The target is a bacterial UDP-4-amino-4,6-dideoxy-alpha-D-N-acetyl-D-glucosamine N-acetyltransferase.

Target sequence: MKQIYIYGFSGHGQVVADVARSVGYDEIVFLDDASELKFSPDLPKFDIFIAIGNCKIRQMLQEKVRSAGFNVVNLIHPSAVISSSVKLGRGIAIMPNAVINANALICDGVILNSGSVTEHDCVVGEFAHICPKVALAGNVKVGKRAWIGIGSCVIQGKSIGDDTLIGAGSVIVKDIASNAKAYGNPCKVVSQI

Starting minibinder: MTWEEIEKLAVEVAEQDAEMREFMRKKIRVIYEEHDNDLEETQVLAYLQRIWEEGMAIFYGFS

The predicted pose of the binder on its target:
Amino acid sequence: MKQIYIYGFSGHGQVVADVARSVGYDEIVFLDDASELKFSPDLPKFDIFIAIGNCKIRQMLQEKVRSAGFNVVNLIHPSAVISSSVKLGRGIAIMPNAVINANALICDGVILNSGSVTEHDCVVGEFAHICPKVALAGNVKVGKRAWIGIGSCVIQGKSIGDDTLIGAGSVIVKDIASNAKAYGNPCKVVSQI
Amino acid sequence: MTWEEIEKLAVEVAEQDAEMREFMRKKIRVIYEEHDNDLEETQVLAYLQRIWEEGMAIFYGFS
């Protein structure tokens, strides 16, 4: 009997639960602190995964459960294609049909969502969300907690800063600063905080 | 948590957008008051996640 806590009960949490079942977890226990099924540091120290879409909140909760002694795992769908030279942190979700190529570094808490492509030598910073069907060309660097919206693409060698939001379907052809909101084809910064 | 702590956290998790920041601040204030100004950090984060999802739906239609 293999158990996992999925911290976060939402649409994303349900998708994460499907991945967990696909890799052999027999019992899924959802935790939601806005409900009766709250996280407690006194829970049995089974595997745990933080299924929270907001990058900063996911980061805060992952650190909290790790500090409480829980085993934060990666959840990797069997259909993902991952080069043997990829380095993975902890608390990573890799969804169906994602591709990660040679020498990429995927940091803690990253979501590589359905059908995304991370080409060779990319660095994806901690708690970034690479949304469905995003394509990162070779040597792309994605900052911590960045949100790269569904269907976007990034040309070779570009950087996207920490805490930046890239809108859906964007074509990134230049470096994008930290703390920005940007979108379009070509992608342009529309606000920065 | 105190209101000052909650407000700072709401702004932090909505950092990308001033409209999102104000939306989240207002919504979490209501929830805080409904709980007699007595929420723990993990409860605040759970409510902020729900509010953030709602705000992303409202403001996510970037053209």

All structures and binding effects described here come from computation, not experiment.

The first round makes two binder mutations, R21->K in helix 2 and L45->R in helix 3. R21 rests against target I193, and L45 against target I57, M60 and L61. The variant is predicted to bind the target far worse, and no reliable pose emerges. Forcing a charge into that hydrophobic patch is a likely cause, though the mutations are not tested separately.

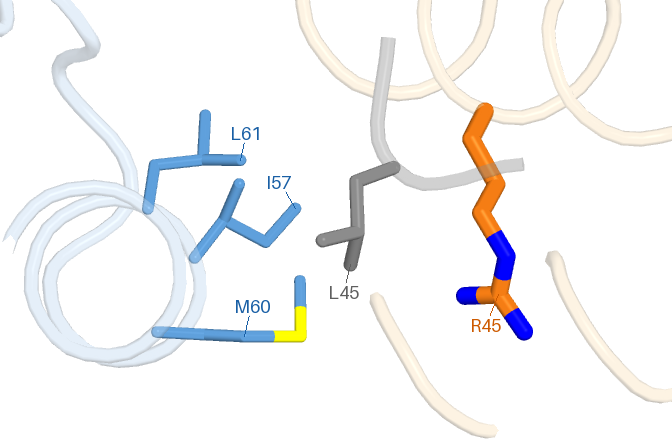
L45->R beside target I57, M60 and L61, with the old side chain gray, the new one orange and target residues blue. Here and below, any dashes link polar atoms that lie close in one sampled model; the discussion ignores those that don't recur across predictions.

The starting design remains the parent sequence for R21->E and M56->I, which replace residues touching target I193 and W147, respectively. The predicted outcome is a large loss, again without a dependable pose. Charge reversal or a stiffer, branched side chain beside W147 could be responsible. R21 changes in both rounds so far, so it may matter too.

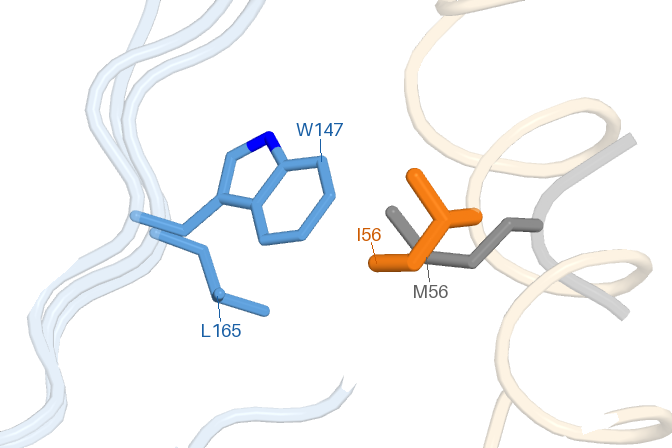
M56->I with target W147 and L165.

Next come Q43->N and Q49->T in helix 3. Q43 grazes target D33 and K38, while Q49 lies against target I52 and hydrogen-bonds to the N54 backbone. According to the prediction, the pair makes the binder much worse at holding the target. N43 is just as peripheral, but T49 keeps only the I52 contact, probably being too short to reach the backbone.

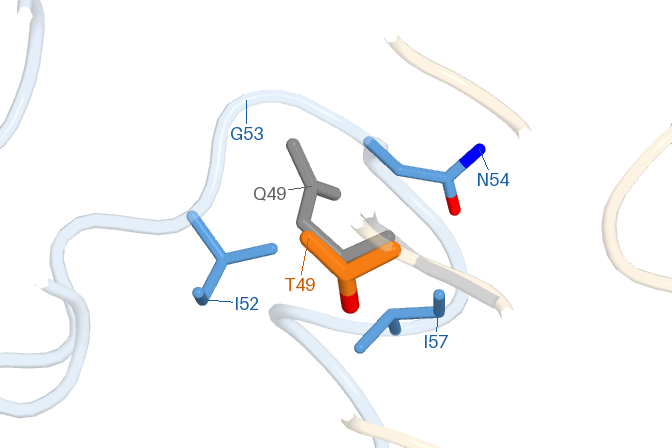
Q49->T with target I52, G53, N54 and I57.

V13->T alters a helix 1 residue that nestles against target K56 and I57 and hydrogen-bonds through its backbone to N54. Its companion, F62->N, replaces a loop residue touching target G167. The modelled binder grips the target about the same. Threonine, shaped much like valine, preserves the contacts. N62 has no lasting partner, suggesting that the phenylalanine adds little.

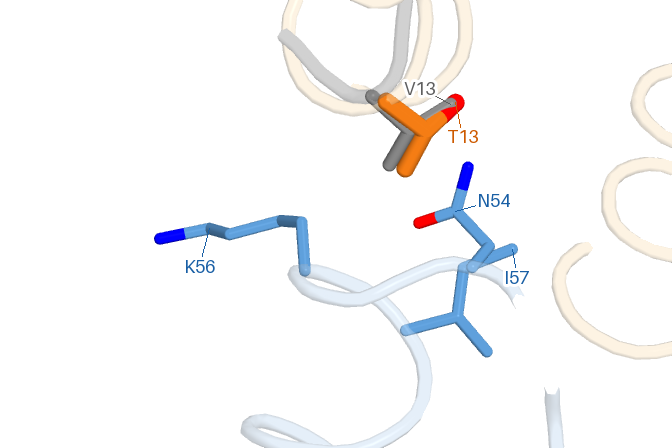
V13->T with target N54, K56 and I57.

E53->Q changes a helix 3 residue that brushes target S10, and S63->N changes the last residue, which has no stable contact. This variant is expected to bind about as well as the parent sequence. Neither new side chain settles on the target, consistent with both lying at the margin.

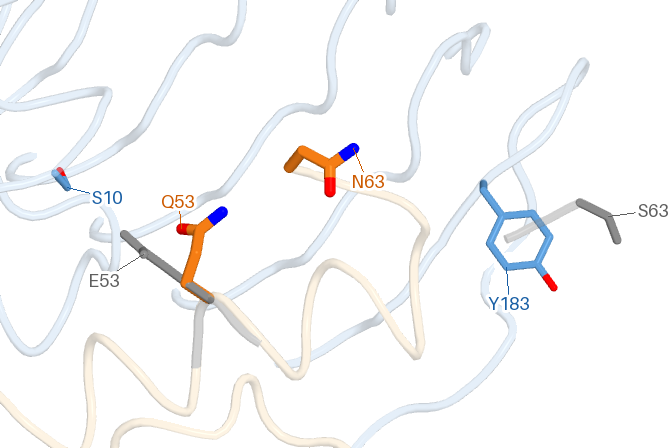
E53->Q and S63->N with target S10 and Y183.

E53->K is then paired with Q16->N, at a loop position skimming target D163, K181, S191 and I193. The computed outcome is a wash. N16 hydrogen-bonds to target N179 and the D163 backbone and leans on N179 and I193, while K53 only grazes S10 and G11. The added bonds may merely replace bonds to water.

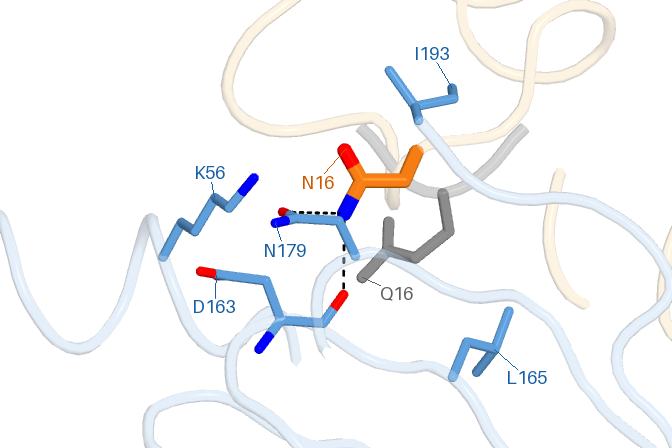
Q16->N with target K56, D163, L165, N179 and I193.

V13->S and Q43->K revisit the valine against target K56 and I57 and the glutamine near target D33 and K38. The prediction has them making the binder far worse at holding the target. S13 keeps its backbone bond and I57 but loses K56, and K43 brings a positive charge close to K38. Both thinner packing and repulsion may contribute.

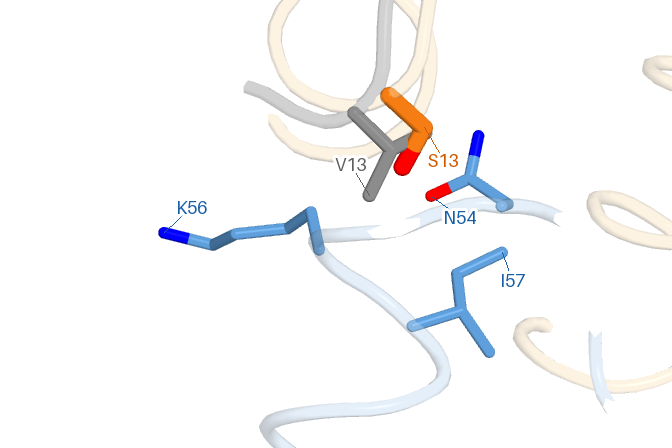
V13->S with target N54, K56 and I57.

T42->S trims a helix 3 residue touching target D33 and K64, while F62->E replaces the ring beside target G167. With these mutations, the binder is predicted to grip better, and it becomes the parent sequence. S42 retains only D33, and E62 lies against target W147. Binder Y60 gains a hydrogen bond to target K181, while L45 leaves target L61. The binder may be seated more favorably, but neither mutation can be credited alone.

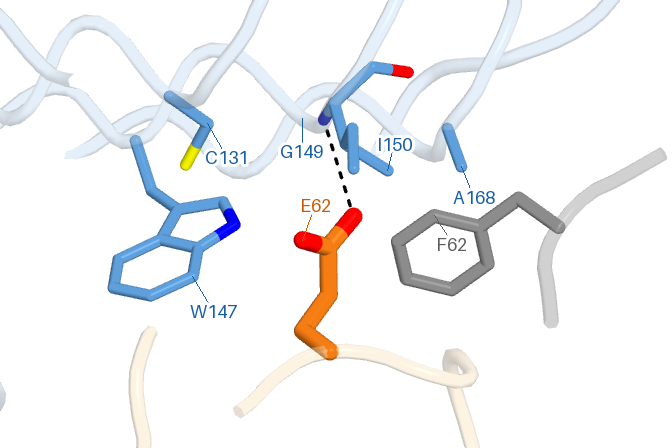
F62->E with target C131, W147, G149, I150 and A168, the old binder overlaid on the new pose.

L45->M and E62->D change the leucine on target I57 and M60 and the glutamate on target W147. The variant binds worse in the model. M45 additionally reaches L61, whereas D62 leaves W147 and merely skims G149 and I150. Methionine's flexibility or aspartate's shorter reach may outweigh the extra contact.

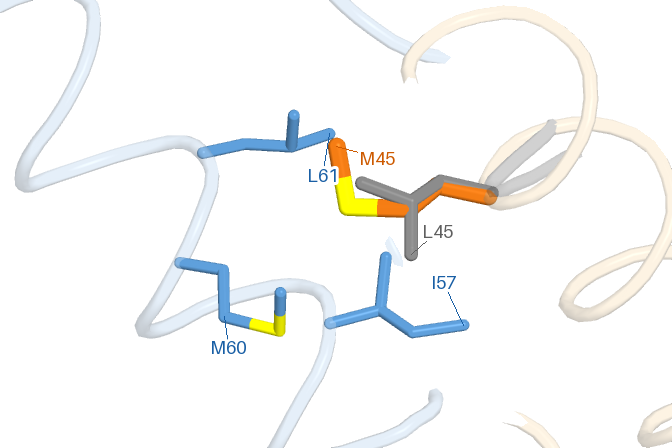
L45->M with target I57, M60 and L61.

E62->D, at the W147 contact, is next combined with V13->L, beside target N54, K56 and I57. Against the parent sequence, the predicted result is a loss. L13 keeps valine's partners, and D62 both touches and hydrogen-bonds to W147. However, binder L9 loses target M60 and binder R21 loses target I193, hinting that the bulkier leucine displaces its neighbors.

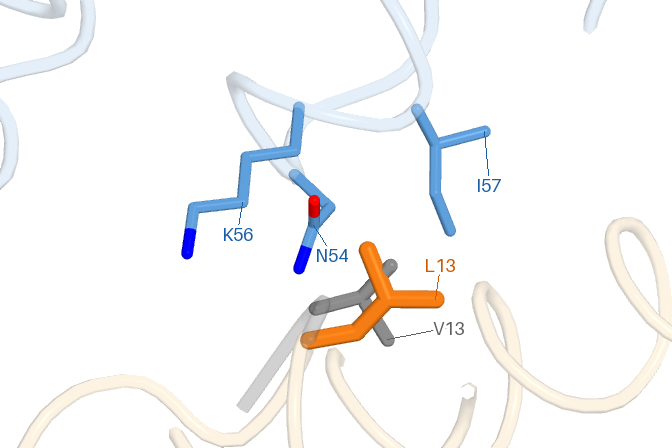
V13->L with target N54, K56 and I57.

In helix 3, A46->Y enlarges a residue tucked against target D33 and A34, and R50->H replaces the salt-bridge partner of target D32. By the prediction, this leaves the binder worse at holding the target. Y46 contacts D32 and A34, binder Y47 loses A34, and H50 only brushes target F9. Crowding and the missing salt bridge are both plausible costs.

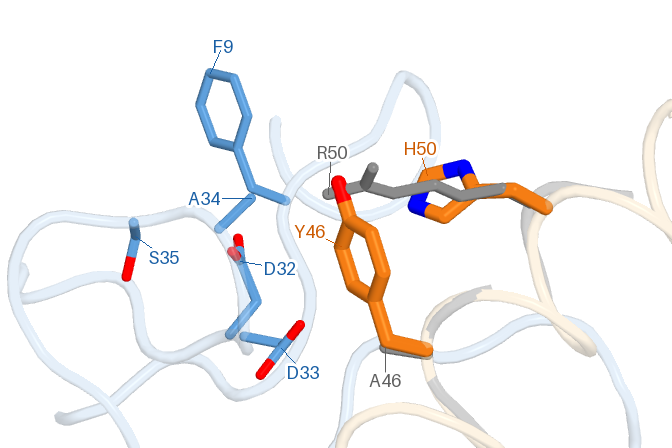
A46->Y and R50->H with target F9, D32, D33, A34 and S35.

E15->I changes a loop residue lightly touching target N54, C55 and L165. Q49->E changes the glutamine that rests on target I52 and bonds to the N54 backbone. The modelled grip improves, and both mutations enter the parent sequence. I15 settles on L165, and E49 keeps I52 while hydrogen-bonding to the backbones of both G53 and N54. A hydrophobic partner for leucine and a carboxylate for backbone NH groups could each help.

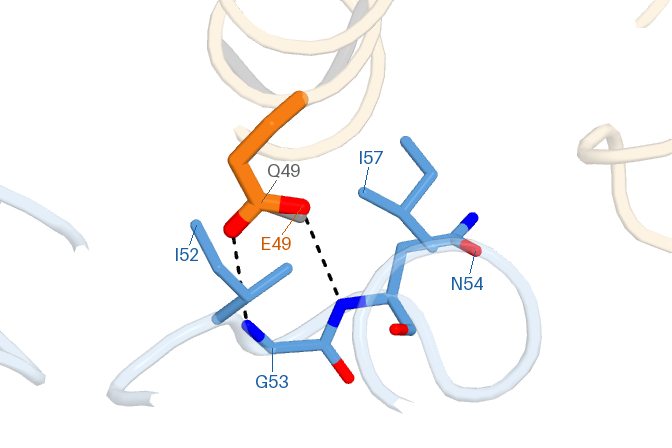
Q49->E with target I52, G53, N54 and I57.

S42->G removes the side chain on target D33, and Y60->E replaces a helix 3 ring that contacts target L165 and K181 and hydrogen-bonds to the latter. The variant is predicted to bind about as well. G42 hardly meets D33, and E60 hydrogen-bonds to target W147. Binder Q16 gains a backbone bond to target S191, while E53 loses its bond to S10 and E62 leaves W147. These exchanges seem to balance.

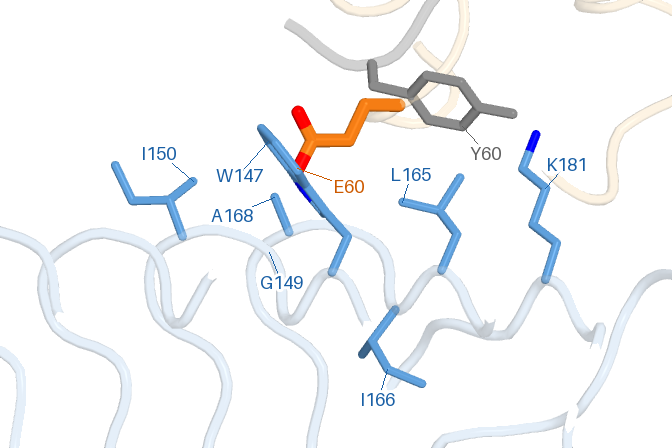
Y60->E with target W147, G149, I150, L165, I166, A168 and K181.

L45->I and L48->Y alter one leucine on target I57 and M60 and another just brushing I57. The computed outcome is a loss. Both new residues keep those contacts, but binder L9, V13 and Q16 lose target M60, K56 and N179, respectively. The altered shapes on helix 3 may nudge helix 1 out of place.

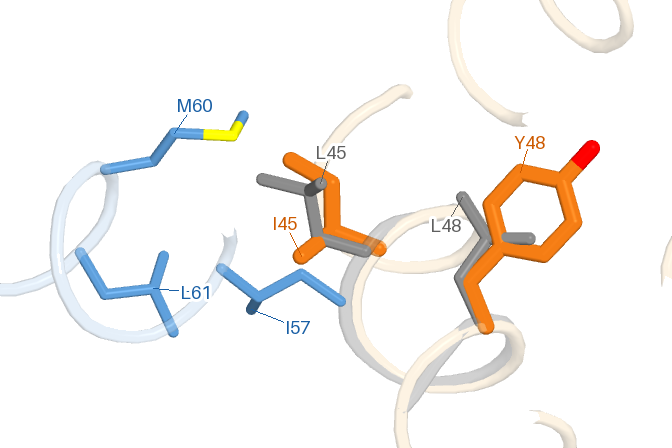
L45->I and L48->Y with target I57, M60 and L61.

V13->Q and R50->D replace the valine against target K56 and I57 and the arginine paired with target D32. The prediction makes the binder much worse at holding the target, with no trustworthy pose. Glutamine may be too long for the valine's site, and aspartate would probably repel D32.

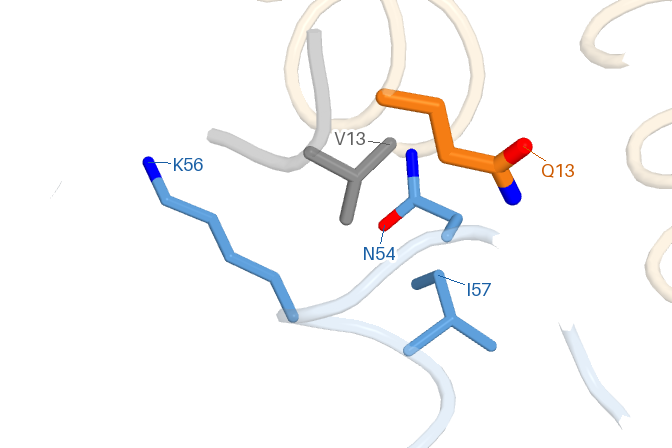
V13->Q with target N54, K56 and I57.

L9->M changes the helix 1 contact with target M60, and W52->L changes the helix 3 ring spanning target G53, N54 and W147. This binder is expected to grip far worse. M9 finds no lasting partner, L52 retains only N54, and binder Q16 and R21 lose target N179 and I193, respectively. Leucine probably cannot cover the surface that tryptophan does, although M9 may share the blame.

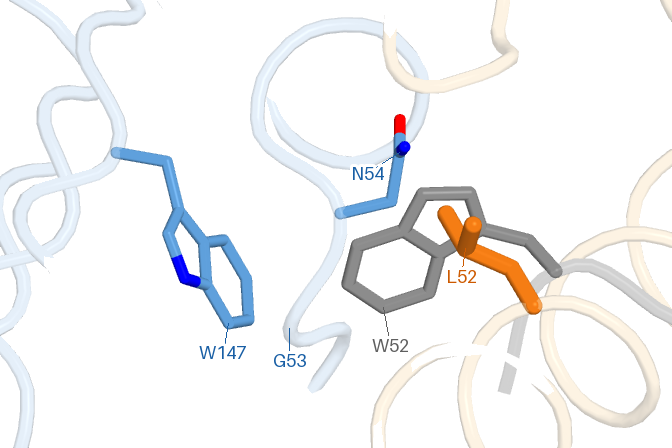
W52->L with target G53, N54 and W147.

Q16->N returns, with Q16 now against target N179 and I193, alongside S42->R at the target D33 contact. The variant's predicted binding is about the same. N16 keeps its contacts and bonds to the target D163 backbone. R42 forms a salt bridge with D33 and bonds to the target F39 backbone, and binder E41 pairs with target K64. Competition from water may explain why these additions bring no gain.

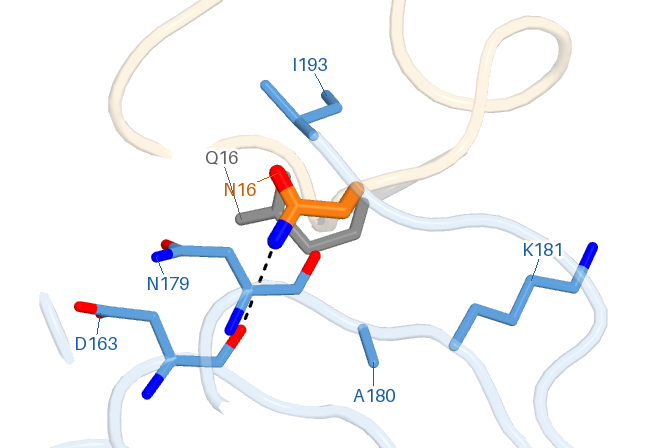
Q16->N with target D163, N179, A180, K181 and I193.

E49->N and E62->D shorten the glutamate bonded to the target G53 and N54 backbones and the one against target W147 and I150. The modelled outcome is a wash. N49 keeps I52 and the N54 bond, D62 only skims I150 and A168, and binder E53 loses its bond to S10. The G53 bond thus looks dispensable, and the earlier losses with D62 may owe more to its companion mutations.

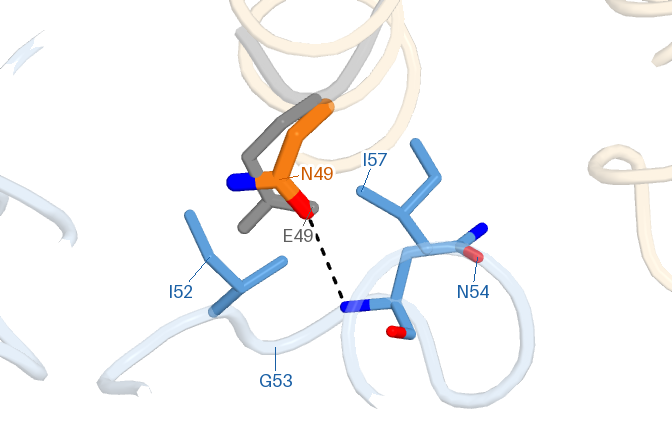
E49->N with target I52, G53, N54 and I57.

The best design overall carries E15->I, T42->S, Q49->E and F62->E. It has a confidently modelled interface and is predicted to bind better than the start.

Final sequence: MTWEEIEKLAVEVAIQDAEMREFMRKKIRVIYEEHDNDLEESQVLAYLERIWEEGMAIFYGES

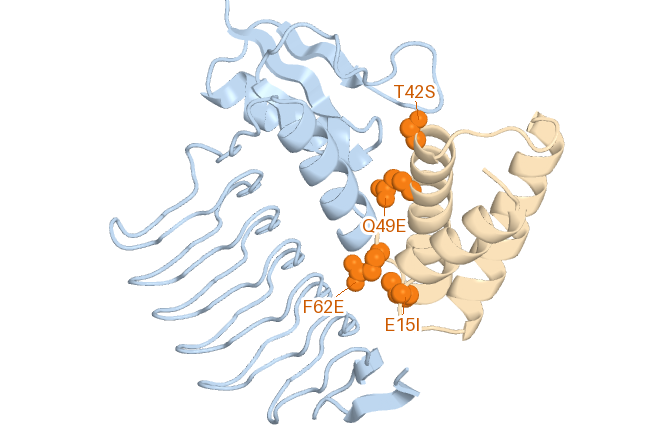
The final complex, with the target pale blue, the binder pale orange and side chains differing from the start as orange spheres.

The predictions, all drawn from paired mutations, favor closely fitted hydrophobic residues against the target helix bearing K56, I57 and M60: leucine at binder positions 9 and 45, and valine or the similarly shaped threonine at 13. They favor a side chain at 49 that hydrogen-bonds to the target N54 backbone, tryptophan at 52 and methionine at 56 against target W147, and a small residue at 46. Arginine is preferred at 50 for target D32 and at 21 for target I193. Isoleucine at 15 suits target L165, and binder D17 keeps its salt bridge to target K181.

Binder positions 16, 42, 53, 60, 62 and 63 appear more tolerant, and extra polar contacts there do not reliably improve predicted binding. The changes to avoid are a charge at 45, a different size at 13, threonine at 49, a smaller residue at 52, and like charges facing target D32 or K38.